# A minibinder at the surface of the endoribonuclease YbeY

An arginine stood out from a helix at one edge of the site, offering both a charged tip and a long stem for nonpolar groups to lean on. It belonged to the target, the bacterial endoribonuclease YbeY, and beside it lay a tyrosine and a run of strands mixing acidic and hydrophobic side chains. All structures and binding effects described here were predicted by computation, and none was measured.

Target sequence: MSVDVTSRRPGKQASRRRIKKQAEKILRFLNQEQAELSIALVGNREIRELNARYRDKDQPTDVLSFSCEGPLEGDQQLLGDVVISLETAAQQAKERGKTLEEEIEDLLIHGILHLLGYDHERSPEEARVMRRLERRVRRQLDEEDS

Starting binder sequence: MTLREFKALAREIIFFPPSVPWAEVERYGRELLRRAEEELTPREQRRLRRAVEHYLRLWNRARQ

In silico complex, binder last:
């Protein structure tokens, strides 16, 4: 597997090395050990612009996923991109009583599941499936980190 | 530069504003691939090309 993390934000609000390590664990727990994943850490202005342009929704969001089209098997597959707003993640972590690291991990799980084709907006049944997977992966992360 | 660094530059394509002409966006991607010919192995060049094509496709689709 190959996980690359870049930041378009100055400073060290979040450890890129830790985010990479946690994303690798998430991919392993989801049986995606041959995947390539790109993670971009951005601010609210940038993610709003992406949301407006690529989702036709001119509003803030916490995470966006850009799936790669093409062969899923064979050579190492570019799964796509997960873009996270550090500003929204920090605000949500504070509101939810979580560390920023925990909130970023939850957003990564959510974003990676979207890259894999899960969609919580298509039906209540799909929402339940996705939520169940999110909880399972969160438990596996917590168990490995302890 | 490494493959990782080239891929990070390729990802910048999705952040280009819609006012940038397609020809300039496409040229940016081609220049990355041209530079990679001098610095990456053939296998790494193929992986970069796939990433560039992915981002160009996303950008081009969004400009419609």

The 64-residue binder faced the site mainly with its first and third helices. Each round made changes to the running best, initially this starting design.

## The hydrophobic patch and the acidic strands

Round 1 introduced E12L/I14L/F15L/H54Y. Binder E12 had formed a salt bridge with target R8, I14 had rested on target Y54 and F66, and F15 on target R8, V42 and L50. Binder H54 had touched target C68 and L78 and hydrogen-bonded to D81. Predicted binding was much weaker, and no reliable complex emerged. The combined loss of a charge pair and reshaping of hydrophobic contacts may have been responsible.

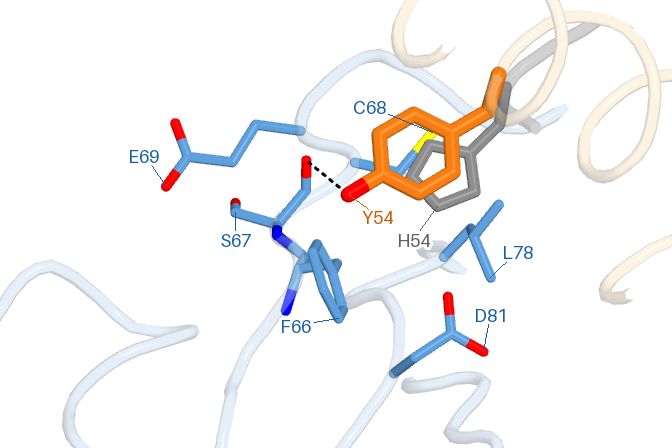
H54Y near target F66, C68, L78 and D81, with the old side chain gray, the new one orange and target residues blue. The close-ups each come from a single predicted structure, whose polar contacts are dashed; the text follows the consensus of the predictions, so the two can differ.

In round 2, the changes were E12A/P18I/H54Y/Y55N. Besides the contacts of E12 and H54, these involved binder P18, which grazed target R53, and binder Y55, which lay against target D81 and hydrogen-bonded to it. Computed binding fell steeply, leaving the binder's placement uncertain. Altering both of these partners of D81 was one possible cause.

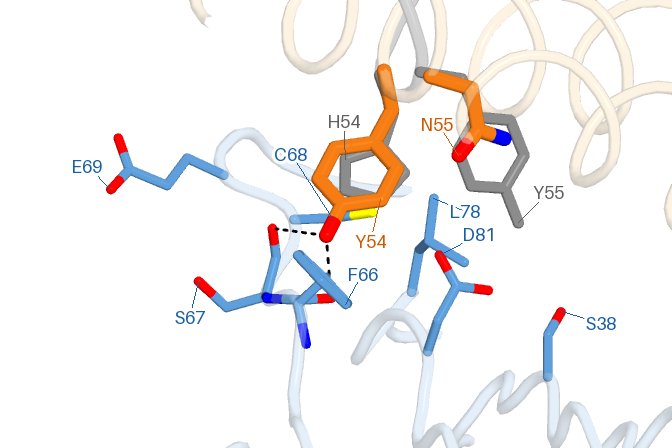
H54Y/Y55N beside target S38, F66, C68 and D81.

Round 3 combined R4F/P18W/H54M/L58V. Binder R4 and P18 had only brushed target D4 and R53, respectively, while H54 had bonded to target D81 and L58 had leaned on target F66. The set was expected to hurt badly, and it gave no trustworthy pose. Methionine could not replace the histidine's hydrogen bond, and valine has less reach than leucine, though neither effect was isolated.

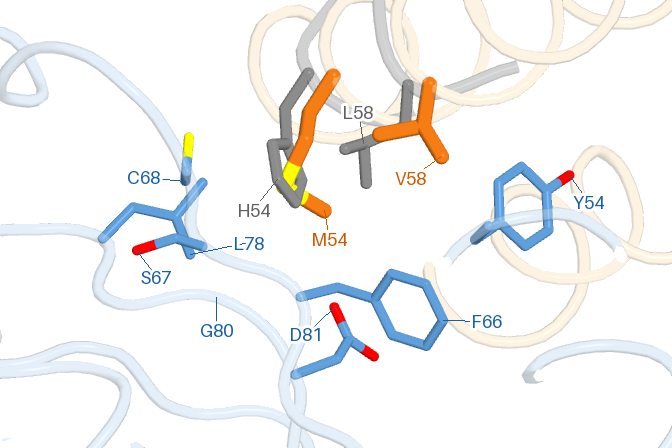
H54M/L58V with target Y54, F66, C68 and D81.

Round 4 made the single change F15I, at the binder ring that lay among target R8, V42 and L50. Predicted binding was far weaker, with no dependable arrangement of the chains. Hydrophobicity alone was evidently insufficient: a broad, flat ring probably spanned this patch in a way that a compact, branched side chain could not.

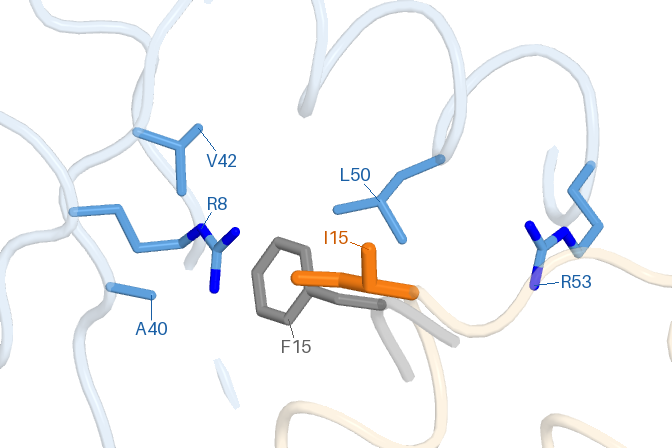
F15I among target R8, A40, V42 and L50.

Round 5 brought K7E/I14N/R47W/R63D. Binder K7 had formed salt bridges with target D4 and E36, and R47 had paired with target E36 and hydrogen-bonded to Q76. Binder I14 had covered target Y54 and F66, whereas R63 had scarcely reached target R53. These changes were expected to reduce affinity greatly, and the complex could not be modelled with confidence. Placing a carboxylate opposite acidic residues and a polar amide against aromatic rings were both plausible liabilities.

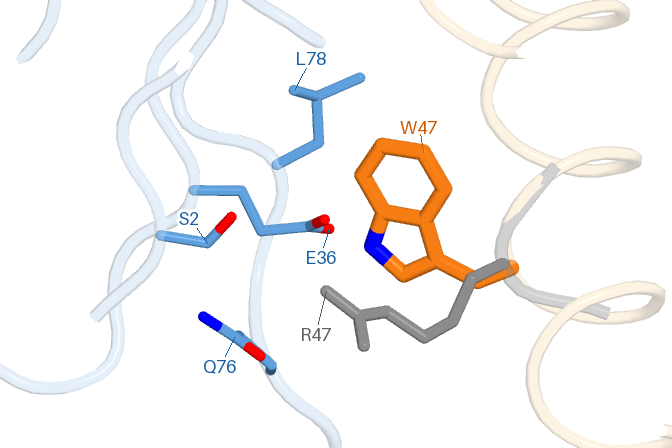
R47W near target E36, Q76 and L78, with the variant laid onto the earlier design's pose.

## The target's helix and the margins of the site

Round 6 tested W59F, where the binder's tryptophan had lain against target R53. Computed binding went up, and this design became the running best. Phenylalanine kept the contact with R53, and elsewhere binder R4 settled against target D4. The smaller ring may have fitted more comfortably beside the arginine, although the contacts did not clearly explain the gain.

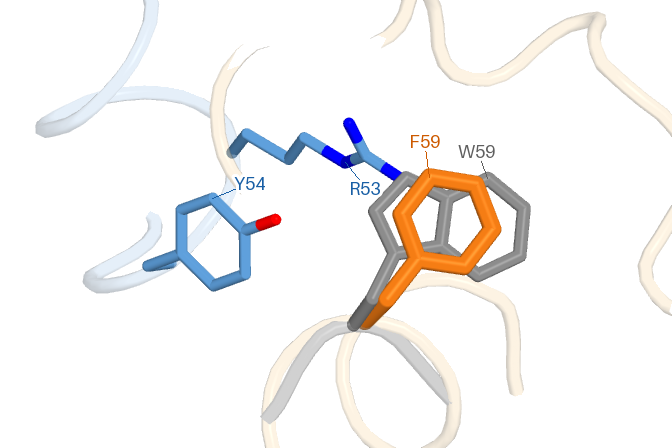
W59F beside target R53 and Y54.

In round 7, R47M replaced the binder arginine that paired with target E36 and hydrogen-bonded to Q76. The change was expected to hurt. Methionine only skimmed those residues, and binder R50 lost a hydrogen bond to the backbone of target P71. A long side chain without a charged, hydrogen-bonding tip apparently served this polar edge less well.

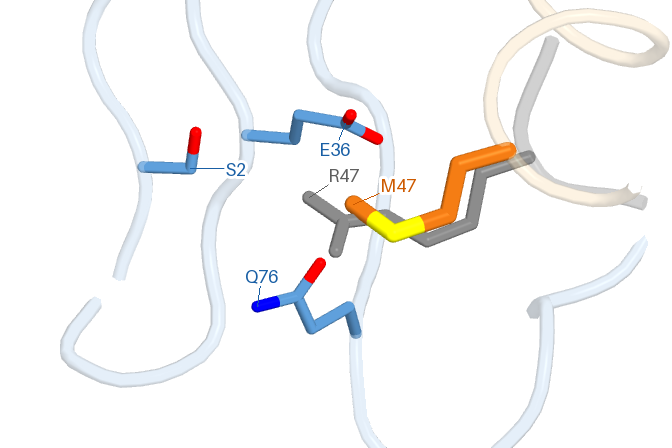
R47M near target S2, E36 and Q76.

Round 8 tried F16M in the loop after the binder's first helix, where F16 made a backbone hydrogen bond to target R53. Predicted binding stayed about the same, and the change was not kept. Methionine preserved the bond, as suited a contact made through the main chain. Elsewhere, binder R46 and R50 gained contacts with target E73 and L72, while binder R11 lost its hydrogen bond to target S38.

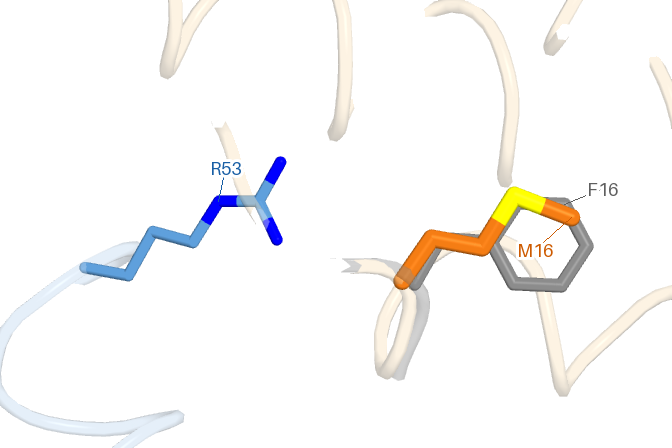
F16M next to target R53.

Round 9 joined I14V/P18N/L58R/F59M. Binder I14 and L58 had shared target F66, with I14 also on target Y54, while binder P18 and F59 both lay against target R53. Computed binding dropped sharply, and no convincing pose remained. A shorter side chain at 14 and a charge at 58 could have disrupted the cover over the target's rings, but the changes around R53 might also have contributed.

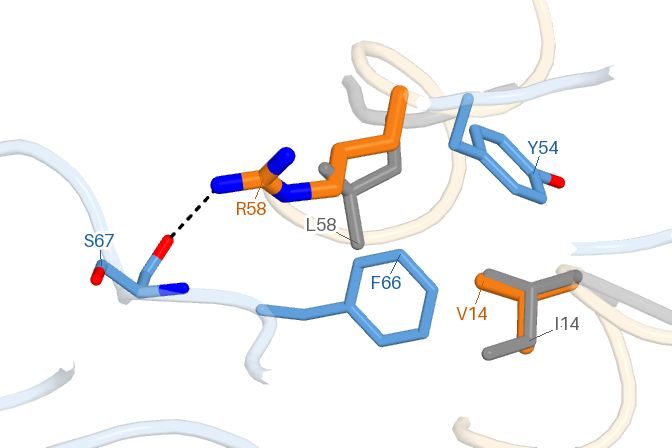
I14V/L58R facing target Y54, F66 and S67.

Round 10 made T41S at a binder loop position with no lasting target contact. Predicted affinity was essentially unchanged, so the running best stood. Serine likewise stayed clear of the target, which probably explained why losing a methyl group mattered so little.

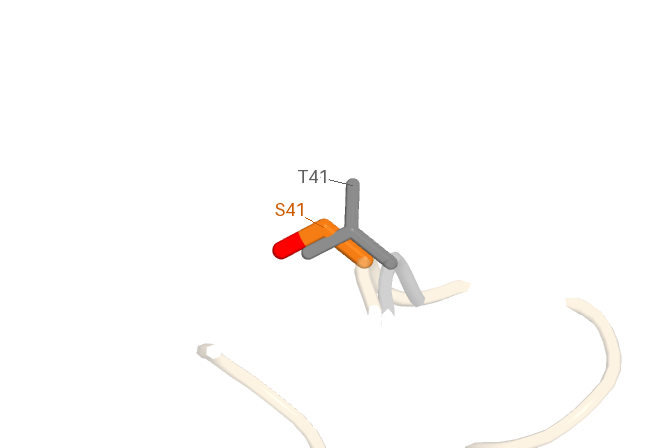
T41S, with no target residue close enough to be drawn.

## The ends of the binder's first helix

Round 11 combined R4K/E12L/R46K/F59W. In the running best, binder R4 lay against target D4 and formed a salt bridge with it, and E12 paired with target R8. Binder R46 grazed target E73, and F59 rested on target R53. Predicted binding was much weaker. K4 still touched D4 but without the salt bridge, L12 hardly reached R8, and K46 had no stable partner. W59 contacted R53 and added a backbone hydrogen bond, yet it undid the favorable change of round 6. That reversal and the lost pairing with R8 were reasonable suspects.

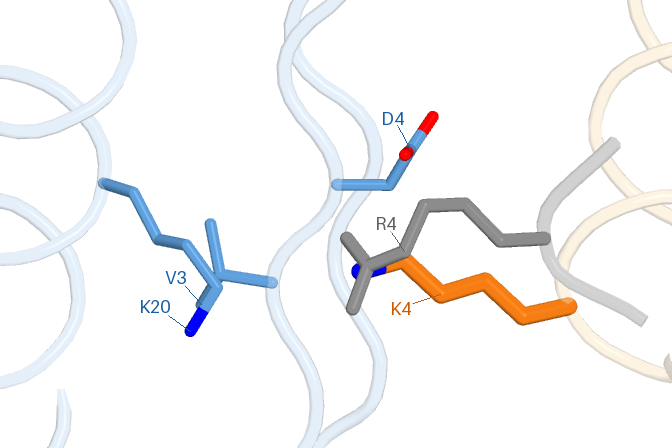
R4K beside target V3, D4 and K20.

Round 12 took R4K alone, again replacing the binder arginine paired with target D4. Computed binding held roughly level, and the change was set aside. Lysine stayed against D4 without a salt bridge, suggesting that this bridge was dispensable and that the loss in round 11 had depended on the other changes.

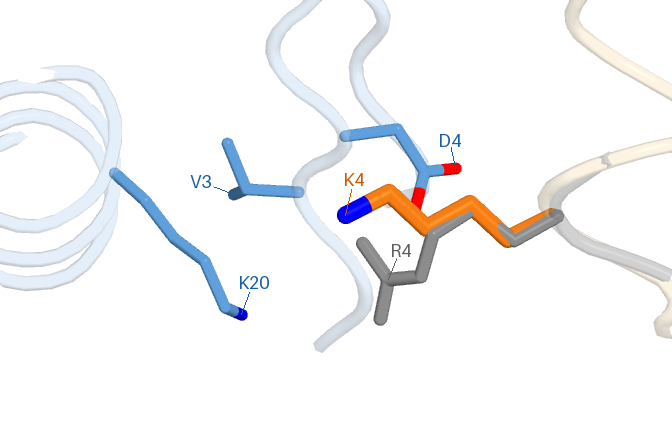
R4K as a single change, near target V3, D4 and K20.

In round 13, I14Q replaced the binder isoleucine that rested on target Y54 and F66 and made a backbone hydrogen bond to Y54. It was expected to reduce affinity severely. Glutamine kept the contacts with Y54, reached target L50 and added a backbone bond to R53, but it left F66. Binder L58 gained contact with target Y54, while binder R4 and F59 lost their snug fit against target D4 and R53. The new contacts apparently could not compensate for removing a nonpolar group from the aromatic pair.

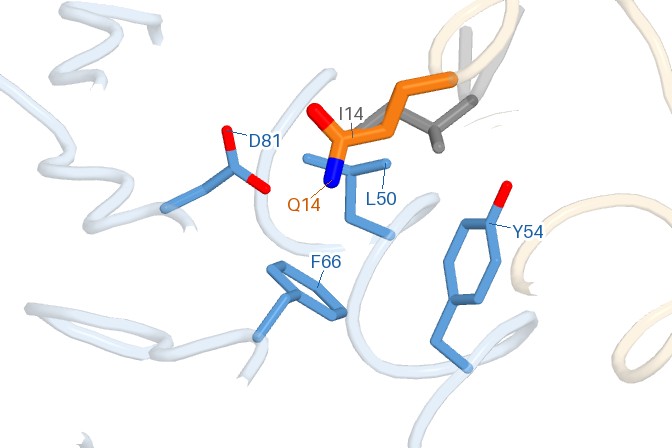
I14Q among target L50, Y54, F66 and D81.

Round 14 introduced P18Y, at the binder loop proline that leaned on target R53. Computed binding went down. Tyrosine touched R53 and hydrogen-bonded to its backbone, and binder I14 gained contacts with target L50 and R53, but binder F59 lost its hold on the arginine. The larger ring may have competed with F59, or the loop may have missed the rigidity of proline.

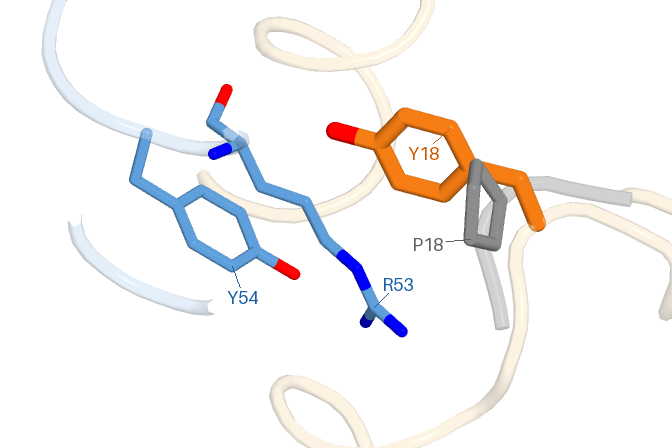
P18Y beside target R53 and Y54.

## The central strands and their surroundings

Round 15 made R11E/F16L/P17A/L58F. Binder R11 had lain over target S38 and A40, hydrogen-bonded to S38 and the I39 backbone, and formed a salt bridge with D81. Binder F16 had bonded through its backbone to target R53, which P17 grazed, and L58 had met target F66. Predicted binding was far weaker, with no well-defined complex. Glutamate could have been repelled by D81, although crowding at 58 or an altered loop was also possible.

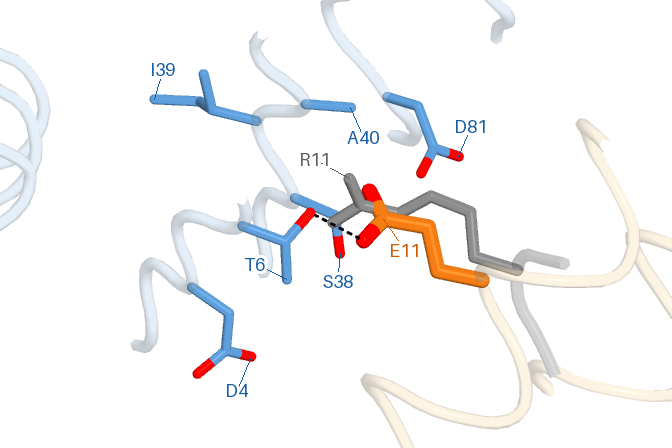
R11E near target T6, S38, I39, A40 and D81.

Round 16 made R4K/R11M/F16M/R43E. Binder R4 had paired with target D4, R11 had held its polar network with target S38, I39 and D81, and F16 had made its backbone bond to target R53. Binder R43 had formed a salt bridge with target D75. The set was expected to enhance affinity greatly, and it became the running best.

K4 stayed against target D4, M16 kept the backbone bond, M11 rested on target A40, and E43 had no persistent contact. Since R4K and F16M had each been neutral alone, the gain probably involved R11M, R43E or the combination. Methionine might have covered A40 without the cost of stripping water from a charged group, but the contacts alone did not account for the improvement.

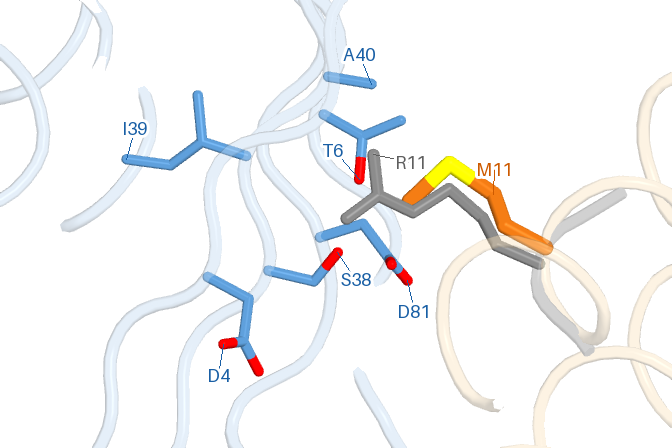
R11M near target T6, S38, A40 and D81.

Round 17 tried K4R/A8L/R50F/F59Y. Binder K4 had rested on target D4, A8 had brushed target T6, R50 had lain against target L72, and F59 against target R53. Predicted binding was weaker. R4 kept contact with D4 and hydrogen-bonded to the target's V5 backbone, L8 settled on T6, and F50 shifted to target C68 and L78. Y59 left R53 and only grazed target Y54. Losing the R53 and L72 contacts may have outweighed the additions.

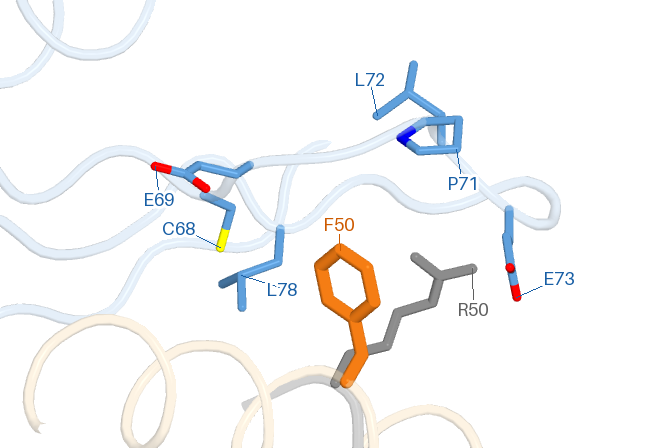
R50F among target C68, P71, L72 and L78.

Round 18 combined F15N/R47E/R61M/A62K. Binder F15 had occupied the patch at target R8, V42 and L50, and R47 had lain against target E36. Binder R61 had paired with target E69, and A62 had sat against target R53 and Y54. Computed binding went down steeply, and the binder could not be placed reliably. Each change had a plausible cost: a lost ring, like charges near E36, a broken salt bridge, and a long cation beside R53.

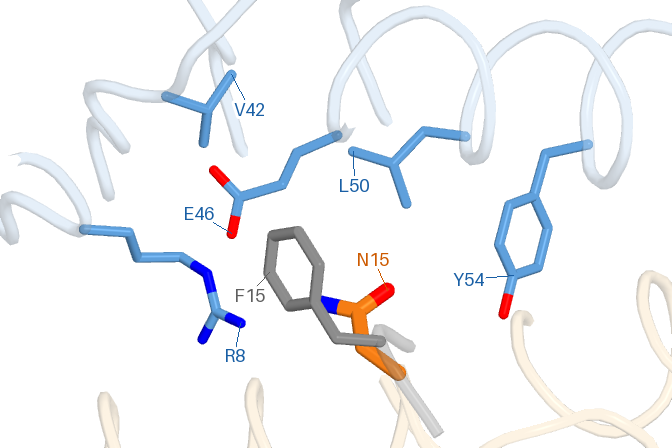
F15N near target R8, V42 and L50, with the variant laid onto the earlier design's pose.

## The interface as a whole

The best design overall came from round 16 and carried R4K/R11M/F16M/R43E/W59F. Its modelled interface was confident, and its predicted binding was much stronger than that of the starting design.

Final binder sequence: MTLKEFKALAMEIIFMPPSVPWAEVERYGRELLRRAEEELTPEEQRRLRRAVEHYLRLFNRARQ

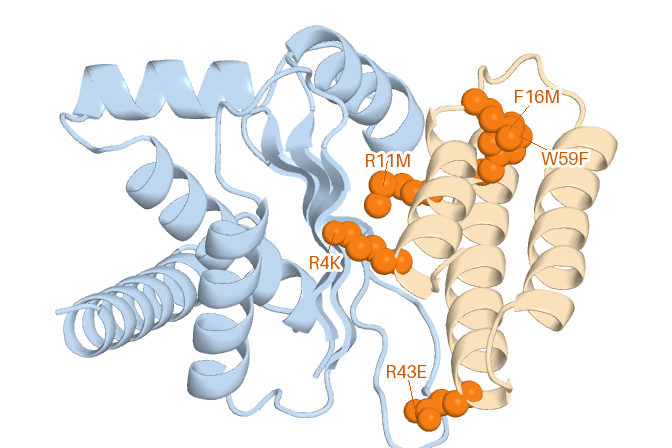
The whole final complex, with the target pale blue, the binder pale orange and side chains that differ from the start as orange spheres.

The predictions favored a closely fitted hydrophobic core: binder F15 across target R8, V42 and L50, and binder I14 over target Y54 and F66. Beside target R53, they preferred phenylalanine to tryptophan at binder position 59, and proline to tyrosine at 18. Methionine at 11, over target A40, belonged to the best combination, though it was never tested alone. Binder positions 4, 16 and 41 tolerated the substitutions tried singly.

Around this core, the favored design matched the target's charges, with binder K7 facing target D4 and E36, binder E12 facing target R8, and binder R61 facing target E69. Arginine also did better than methionine at 47, near target E36. Binder H54 and Y55 hydrogen-bonded to target D81, and binder L58 covered target F66, although these three were only altered in groups. The predictions argued most clearly against replacing the ring at 15 or making 14 polar, and more tentatively against placing acids opposite the target's acidic strands.